# Minibinder mutations against a Sandaracinus cytochrome c family protein

A tyrosine sits on one helix of a cytochrome c family protein from Sandaracinus amylolyticus, among valines and arginines and near two loops. This patch is the target site for a 75-residue helical minibinder. Nothing here has been made or tested; all structures and binding effects are predictions.

Target sequence: MRSAPSLALALVLASCGASSAAPTAPTPTEAAGPPRPWAELSRDERAAHMAREVLPRMTDLFVAYDPSRYDAFTCATCHGEGAREREYAMPNPALLPLWPTGTEGQHQTVRDHPEGVRFMYSRVMPAMQALLGAPEFDASTGEGFSCFACHPHAQ

Starting binder: MNIEKIFRELEKTDDPRELRFVKRVRKIYMAKKNAGASEEELEKFLRIAIRFVFVVFEEVDPDDVDRRVDELLAL

Here is the predicted structure of the unmutated complex.
């Protein structure tokens, strides 16, 4: 049945147009994320999002950061060689293992790679969180987006 | 150390990501203290975490960062 009252509601609600209609629109940052929650996407939908949105954005960030090192940025840069055969599983065990906040291992990582850590934390992590539509890390549950989505735990 | 003064100083940042990280450091610090961590362990944790803040968020030169950490811990 059509909303026959929609004409009357539209006319009557035009006088009630002072009521809020503003918060139904998504923010601009949600336009960069996946069309639905990541877990609900099919394998083909995930692959399309990776190719269409994630790869170009990460290429731009990494090439701008270090063009000589990342002149051939591909899916394998993050997922590792043979990524297709492993169905692009993450974390990639070939990436640098990382340590918890405030540990000696983290201290050594920052000492050895200060610019790289800054790049990962200030550019890569926020962009990837938005591109995956991932929730922020929640220390109380241990869930959410963190560096360990890609990097293995060192211990 | 004057923990309240140290964290108040760290929390003066305009960078919301730095502020969120600093608040996480405070939460971890309090959890370690409440779990009975020694003063030595707590200071070591803070030096590492504050060093991270200075290098990563505030772009302090790695050659100068330990002096900056010492100054903050002396508040």
């Amino acid at each position: 049945m059509r909303s026959a009252p929609s004409l009357a509601l539209a006319l009557v609600l035009a006088s009630c147009g002072a009521s809020s209609a503003a918060p139904t629109a998504p923010t601009p940052t949600e336009a960069a994320g996946p069309p639905r929650p990541w877990a609900e996407l099919s394998r083909d939908e995930r692959a399309a999002h990776m190719a269409r949105e994630v790869l170009p954005r990460m290429t731009d960030l990494f090439v701008a950061y270090d063009p000589s090192r990342y002149d051939a940025f591909t899916c394998a840069t993050c997922h590792g060689e043979g990524a297709r055969e492993r169905e692009y599983a993450m974390p990639n065990p070939a990436l640098l293992p990382l340590w918890p906040t405030g540990t000696e291992g983290q201290h050594q990582t920052v000492r050895d790679h200060p610019e790289g850590v800054r790049f990962m934390y200030s550019r890569v992590m926020p962009a990837m969180q938005a591109l995956l539509g991932a929730p922020e890390f929640d220390a109380s549950t241990g869930e959410g987006f963190s560096c360990f989505a890609c990097h293995p735990h060192a211990q | 150390m004057n923990i309240e003064k140290i964290f108040r100083e760290l929390e003066k940042t305009d960078d919301p990501r730095e502020l969120r990280f600093v608040k996480r450091v405070r939460k971890i610090y309090m959890a370690k203290k409440n779990a009975g961590a020694s003063e030595e362990e707590l200071e070591k944790f803070l030096r590492i975490a504050i060093r991270f803040v200075f290098v990563v968020f505030e772009e302090v030169d790695p050659d100068d960062v330990d002096r900056r950490v010492d100054e903050l811990l002396a508040l």

Residues numbered above 100, such as that tyrosine, Y121, are the target's; lower numbers are the binder's. Each mutant is built from, and compared with, the best design so far.

## R to Y at position 20, F to L at 52, E to R at 59

R20 forms a salt bridge with E136, F52 nestles against Q106, V110, V117 and Y121, and E59 touches R118. Do these mutations make the modelled complex less stable?

Yes, it is predicted to be less stable, and no reliable pose emerges. The lost salt bridge, a smaller hydrophobic side chain or a positive charge beside R118 could each contribute.

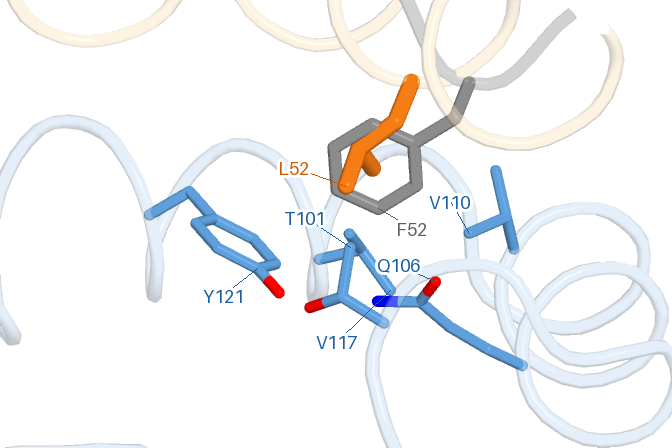
F to L at position 52 near target V110, V117 and Y121, with the old side chain gray, the new one orange and target residues blue. Each close-up shows one of several predicted models, with close polar atoms joined by dashes; the text counts only contacts that most of the models share.

## F to P at position 52, E to K at 59

F52 lies in helix 3 against the target's valines, and loop residue E59 meets R118. Is this mutant worth synthesizing for tighter binding?

No, it is predicted to bind worse, and its placement is uncertain. Proline removes the aromatic ring and may distort the helix, while lysine may repel R118.

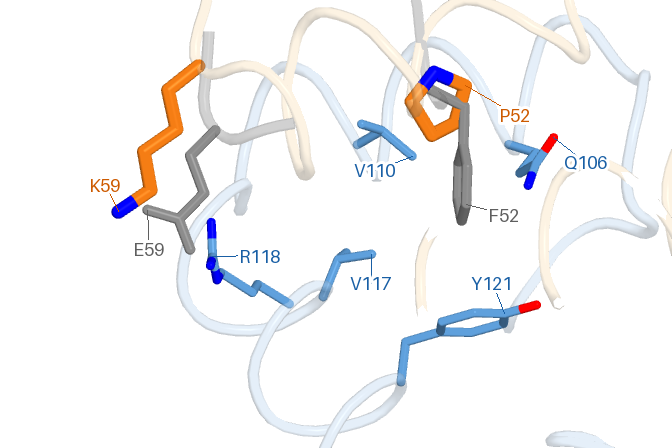
F to P at position 52 and E to K at 59, with target V110, R118 and Y121.

## I to L at position 48, F to W at 57, P to G at 62

I48 touches G102, T103 and H107, F57 touches Y121, and P62 has no steady partner. What is the call: keep, cut or indifferent?

Cut; predicted binding worsens. With no dependable pose, the cause is unclear, though both hydrophobic swaps could disturb a close fit.

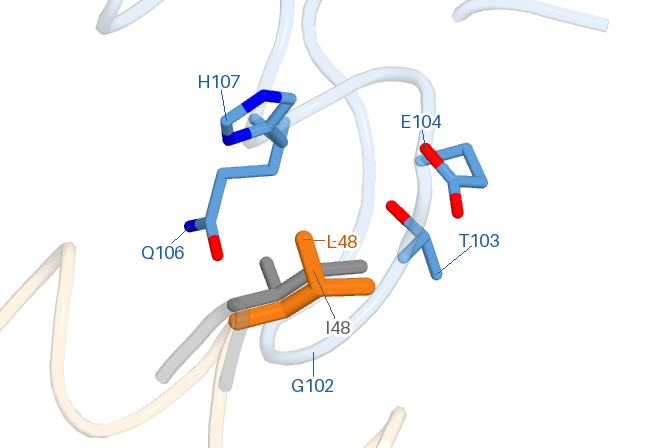
I to L at position 48, with target G102, T103 and H107.

## R to K at position 26, E to G at 59, P to L at 62

Of these residues, only E59 steadily contacts the target, at R118. Should we expect a boost in binding?

No, expect essentially no change. G59 only grazes R118, L62 reaches R111, and K26 stays unengaged. The glutamate seems dispensable, unless the new contacts compensate.

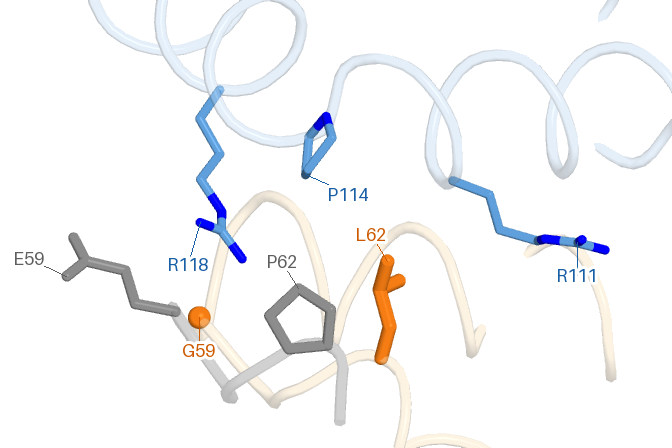
P to L at position 62 and E to G at 59, with target R111, P114 and R118.

## F to W at position 45, E to T at 59

F45, in helix 3, rests on G102, and E59 on R118. Is binding lost?

No, it is predicted to be preserved. W45 adds a hydrogen bond to the T101 backbone, and T59 still meets R118. Binder F21 and I28 leave T101 for other partners, so gains and losses may cancel.

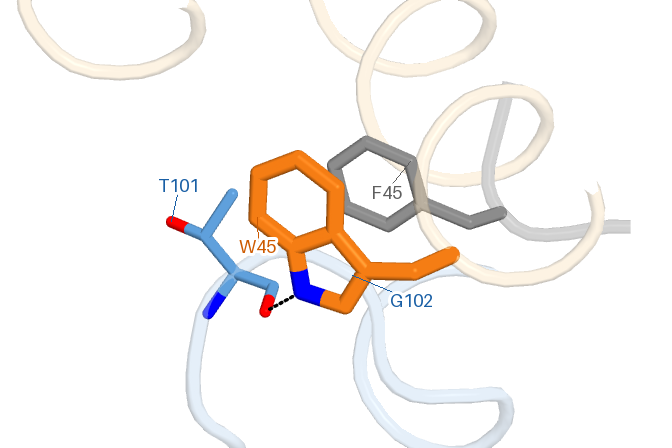
F to W at position 45, with target T101 and G102.

## R to Q at position 24, R to K at 47

Neither arginine, in helices 2 and 3 respectively, has a steady target contact. Does this mutant weaken or strengthen the association?

It strengthens the predicted association greatly and becomes the best design so far. Q24 lies against D138 and A139 and hydrogen-bonds to the A139 backbone, while binder R20, K27 and I28 gain contacts along that loop. K47 remains unengaged. Glutamine's shorter, neutral side chain plausibly lets helix 2 settle against the loop, though the mutations are not tried separately.

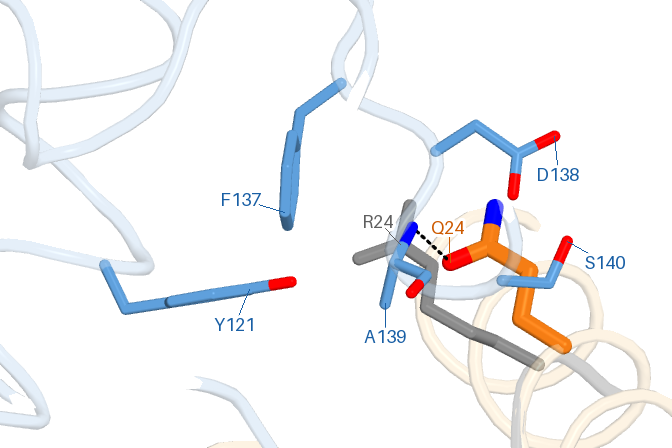
R to Q at position 24, with target D138, A139 and S140.

## A to M at position 49

A49, in helix 3, makes no steady target contact. Does this mutation destabilize the modelled complex?

No, the complex is predicted to be more stable, and the mutation is carried forward. M49 reaches T101 and G102, so its long, flexible side chain probably fills space that alanine leaves empty.

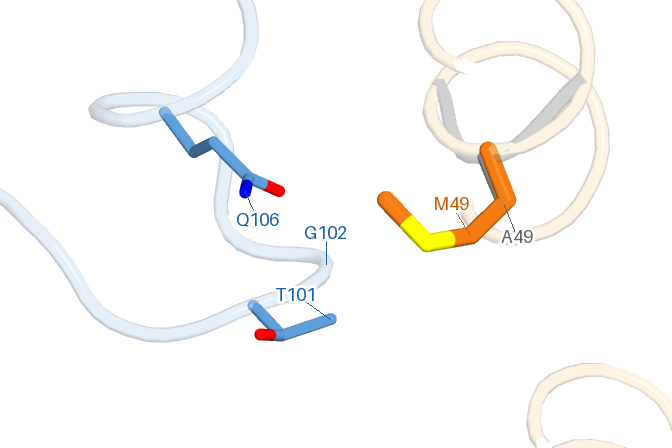
A to M at position 49, with target T101 and G102 and the old binder overlaid on the new pose.

## R to N at position 20, F to V at 21, R to F at 51

R20 engages E136 and the F137 backbone, F21 brushes Y121 and A139, and R51 touches H107 and the like-charged R111. Is this mutant worth making for tighter binding?

Probably not; predicted binding looks unchanged. N20 hydrogen-bonds to E136, V21 meets Y121, and F51 covers H107, V110 and R111. Relief from repulsion may be offset by the lost salt bridge and binder Q24's reduced contact with the loop.

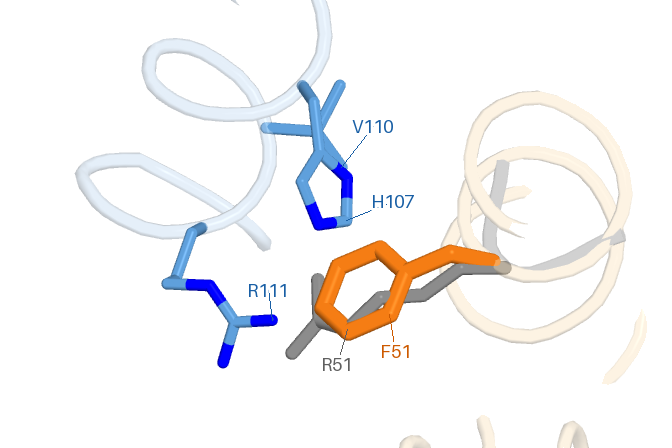
R to F at position 51, with target H107, V110 and R111.

## V to Q at position 56

V56, late in helix 3, sits against Y121 and has a backbone hydrogen bond with S122. Keep, cut or indifferent?

Cut; predicted binding is far worse, with no trustworthy pose. A longer, polar side chain probably suits this hydrophobic spot poorly, since burying an amide without hydrogen-bond partners is costly.

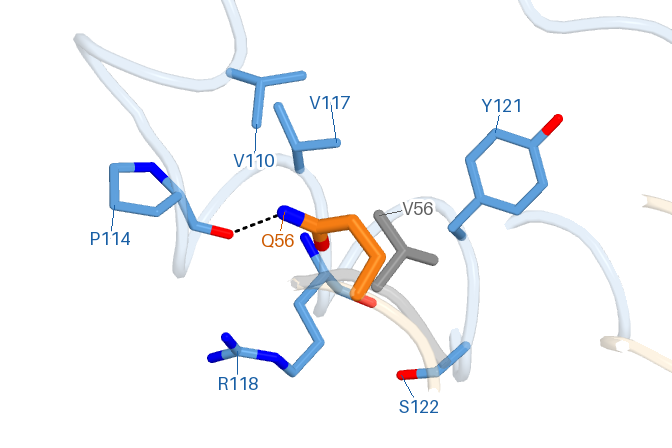
V to Q at position 56, with target V117, Y121 and S122.

## K to R at position 27, R to T at 51, V to I at 53

K27 touches S140, R51 lies by H107 and R111, and V53 has no steady partner. Should we expect a boost?

Yes, a boost is predicted, and this becomes the best design so far. R27 forms a salt bridge with D138 and a hydrogen bond with S140. T51 keeps the H107 contact without a positive charge near R111, and I53 stays unengaged. Better charge matching may explain the gain, but no mutation can be credited alone.

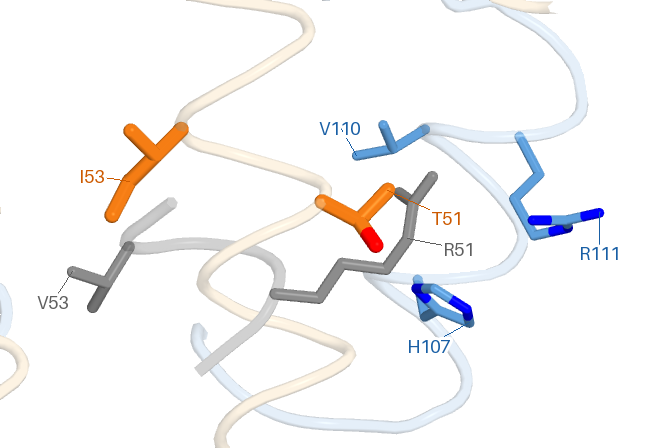
R to T at position 51 and V to I at 53, with target H107, V110 and R111.

## M to A at position 49

M49 now touches T101. Is binding lost on returning to alanine?

Yes, predicted binding declines. A49 no longer reaches the target, and binder Q24 loses S140. This supports the idea that methionine usefully fills space beside T101.

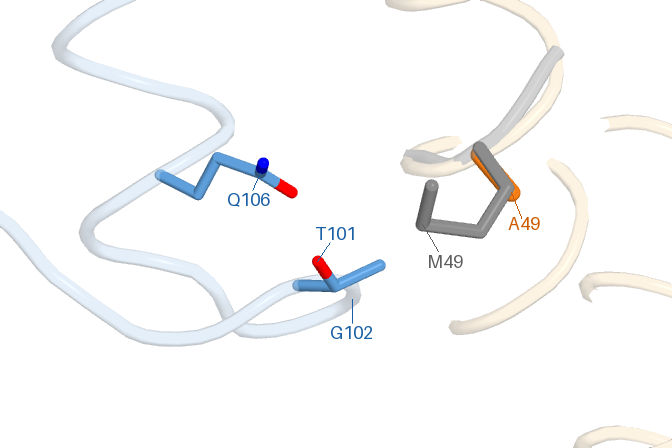
M to A at position 49, with target T101 and G102.

## Q to I at position 24, I to W at 28, F to Y at 45

Q24 lies along D138 and S140 and bonds to the A139 backbone. I28 touches A139 and S140, and F45 touches G102. Does the association weaken or strengthen?

It weakens sharply in the prediction. I24 loses the loop, W28 meets T101 and A139, and Y45 stays on G102. Binder R27's salt bridge disappears too. Isoleucine's side chain cannot hydrogen-bond, and bulky tryptophan may displace helix 2; either could be responsible.

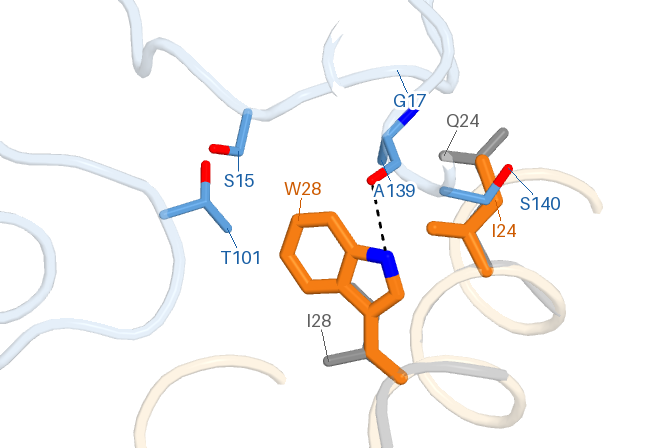
Q to I at position 24 and I to W at 28, with target T101, A139 and S140 and the old binder overlaid on the new pose.

## R to P at position 17, F to W at 45, V to I at 56

R17 touches P126 and Y121, bonding to the latter's backbone. F45 meets G102, and V56 meets Y121 and S122. Does the modelled complex become less stable?

Yes, predicted stability falls. P17 loses the target and W45 stays on G102, while I56 touches V110, V117, R118 and Y121. Proline may disturb helix 2, or isoleucine may crowd its site; the contacts do not settle which.

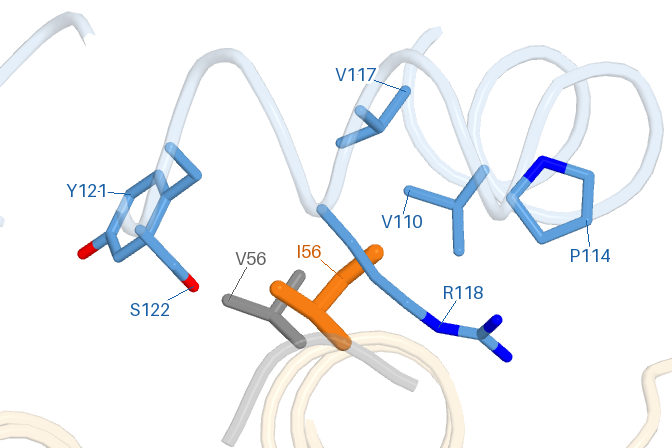
V to I at position 56, with target V110, V117, R118 and Y121.

## E to G at position 59, P to I at 62

E59 touches R118, and P62, in helix 4, now touches P114. Is this mutant worth synthesizing?

Probably not; computed binding is about the same. G59 only skims R118, while I62 keeps P114 and adds R111. This edge of the interface appears tolerant.

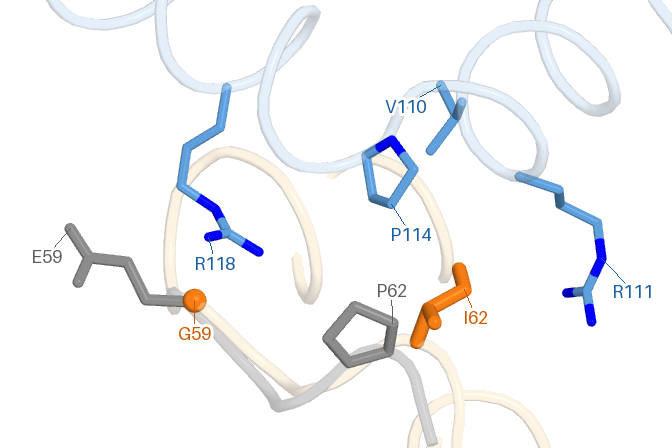
P to I at position 62 and E to G at 59, with target R111, P114 and R118.

## R to E at position 17, P to I at 62

R17 engages Y121 and P126, and P62 rests on P114. Keep, cut or indifferent?

Indifferent; predicted binding is flat. I62 keeps P114, while E17 gives up the arginine's contacts and sits near the like-charged E136. Binder R20 regains contacts with E136 and F137, which may compensate.

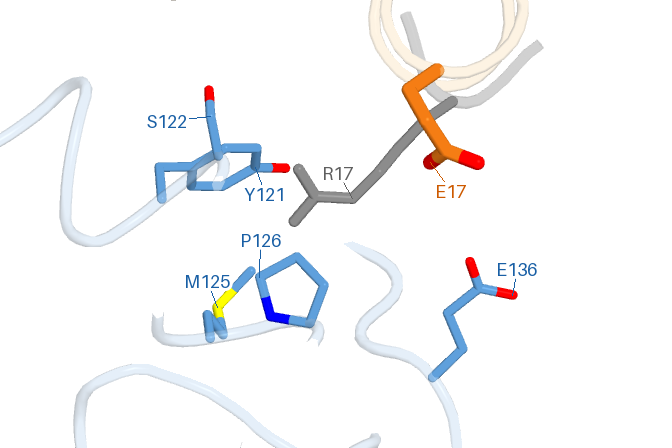
R to E at position 17, with target Y121, P126 and E136.

## E to D at position 59

E59 lies against R118. Should we expect the shorter acid to boost binding?

No, expect about the same binding. D59 forms a salt bridge with R118, but binder Q24 loses S140. A salt bridge competing with water may add little.

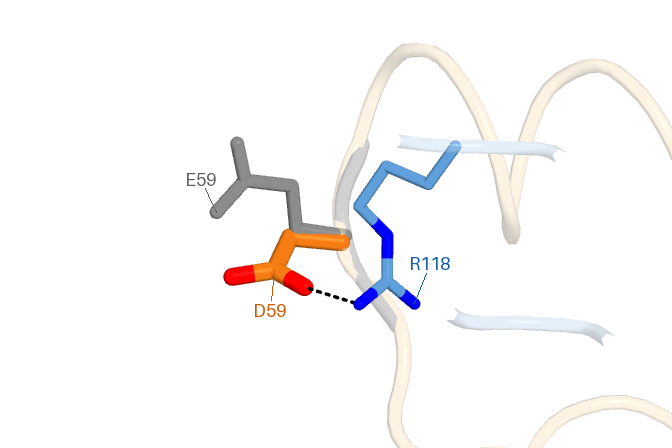
E to D at position 59, with target R118.

## What this target wants from a binder

The best design overall carries Q24, R27, K47, M49, T51 and I53. It has a confidently modelled interface and is predicted to bind far better than the start.

Final binder: MNIEKIFRELEKTDDPRELRFVKQVRRIYMAKKNAGASEEELEKFLKIMITFIFVVFEEVDPDDVDRRVDELLAL

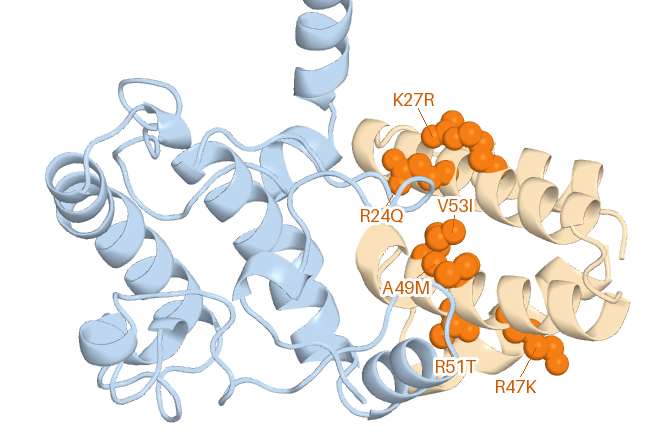
The final complex, with the target pale blue, the binder pale orange and side chains that differ from the start as orange spheres.

The predictions favor hydrophobic side chains on helix 3: F52, V55, V56 and F57 against the patch around V110 and Y121, and F45, I48 and M49 by the T101–T103 loop. Single mutations support methionine over alanine at 49 and valine over glutamine at 56.

On helix 2, they favor polar partners for the E136–S140 loop: Q24 for the backbone, R27 for D138 and R20 for E136, with I28 alongside. Neutral T51 suits the neighborhood of R111. These preferences rest on combined mutations.

Positions 59 and 62 tolerate several substitutions without predicted gain. The predictions argue against glutamine at 56 and, less directly, against replacing F52, putting proline or positive charge at 17 and 59 respectively, or combining isoleucine at 24 with tryptophan at 28.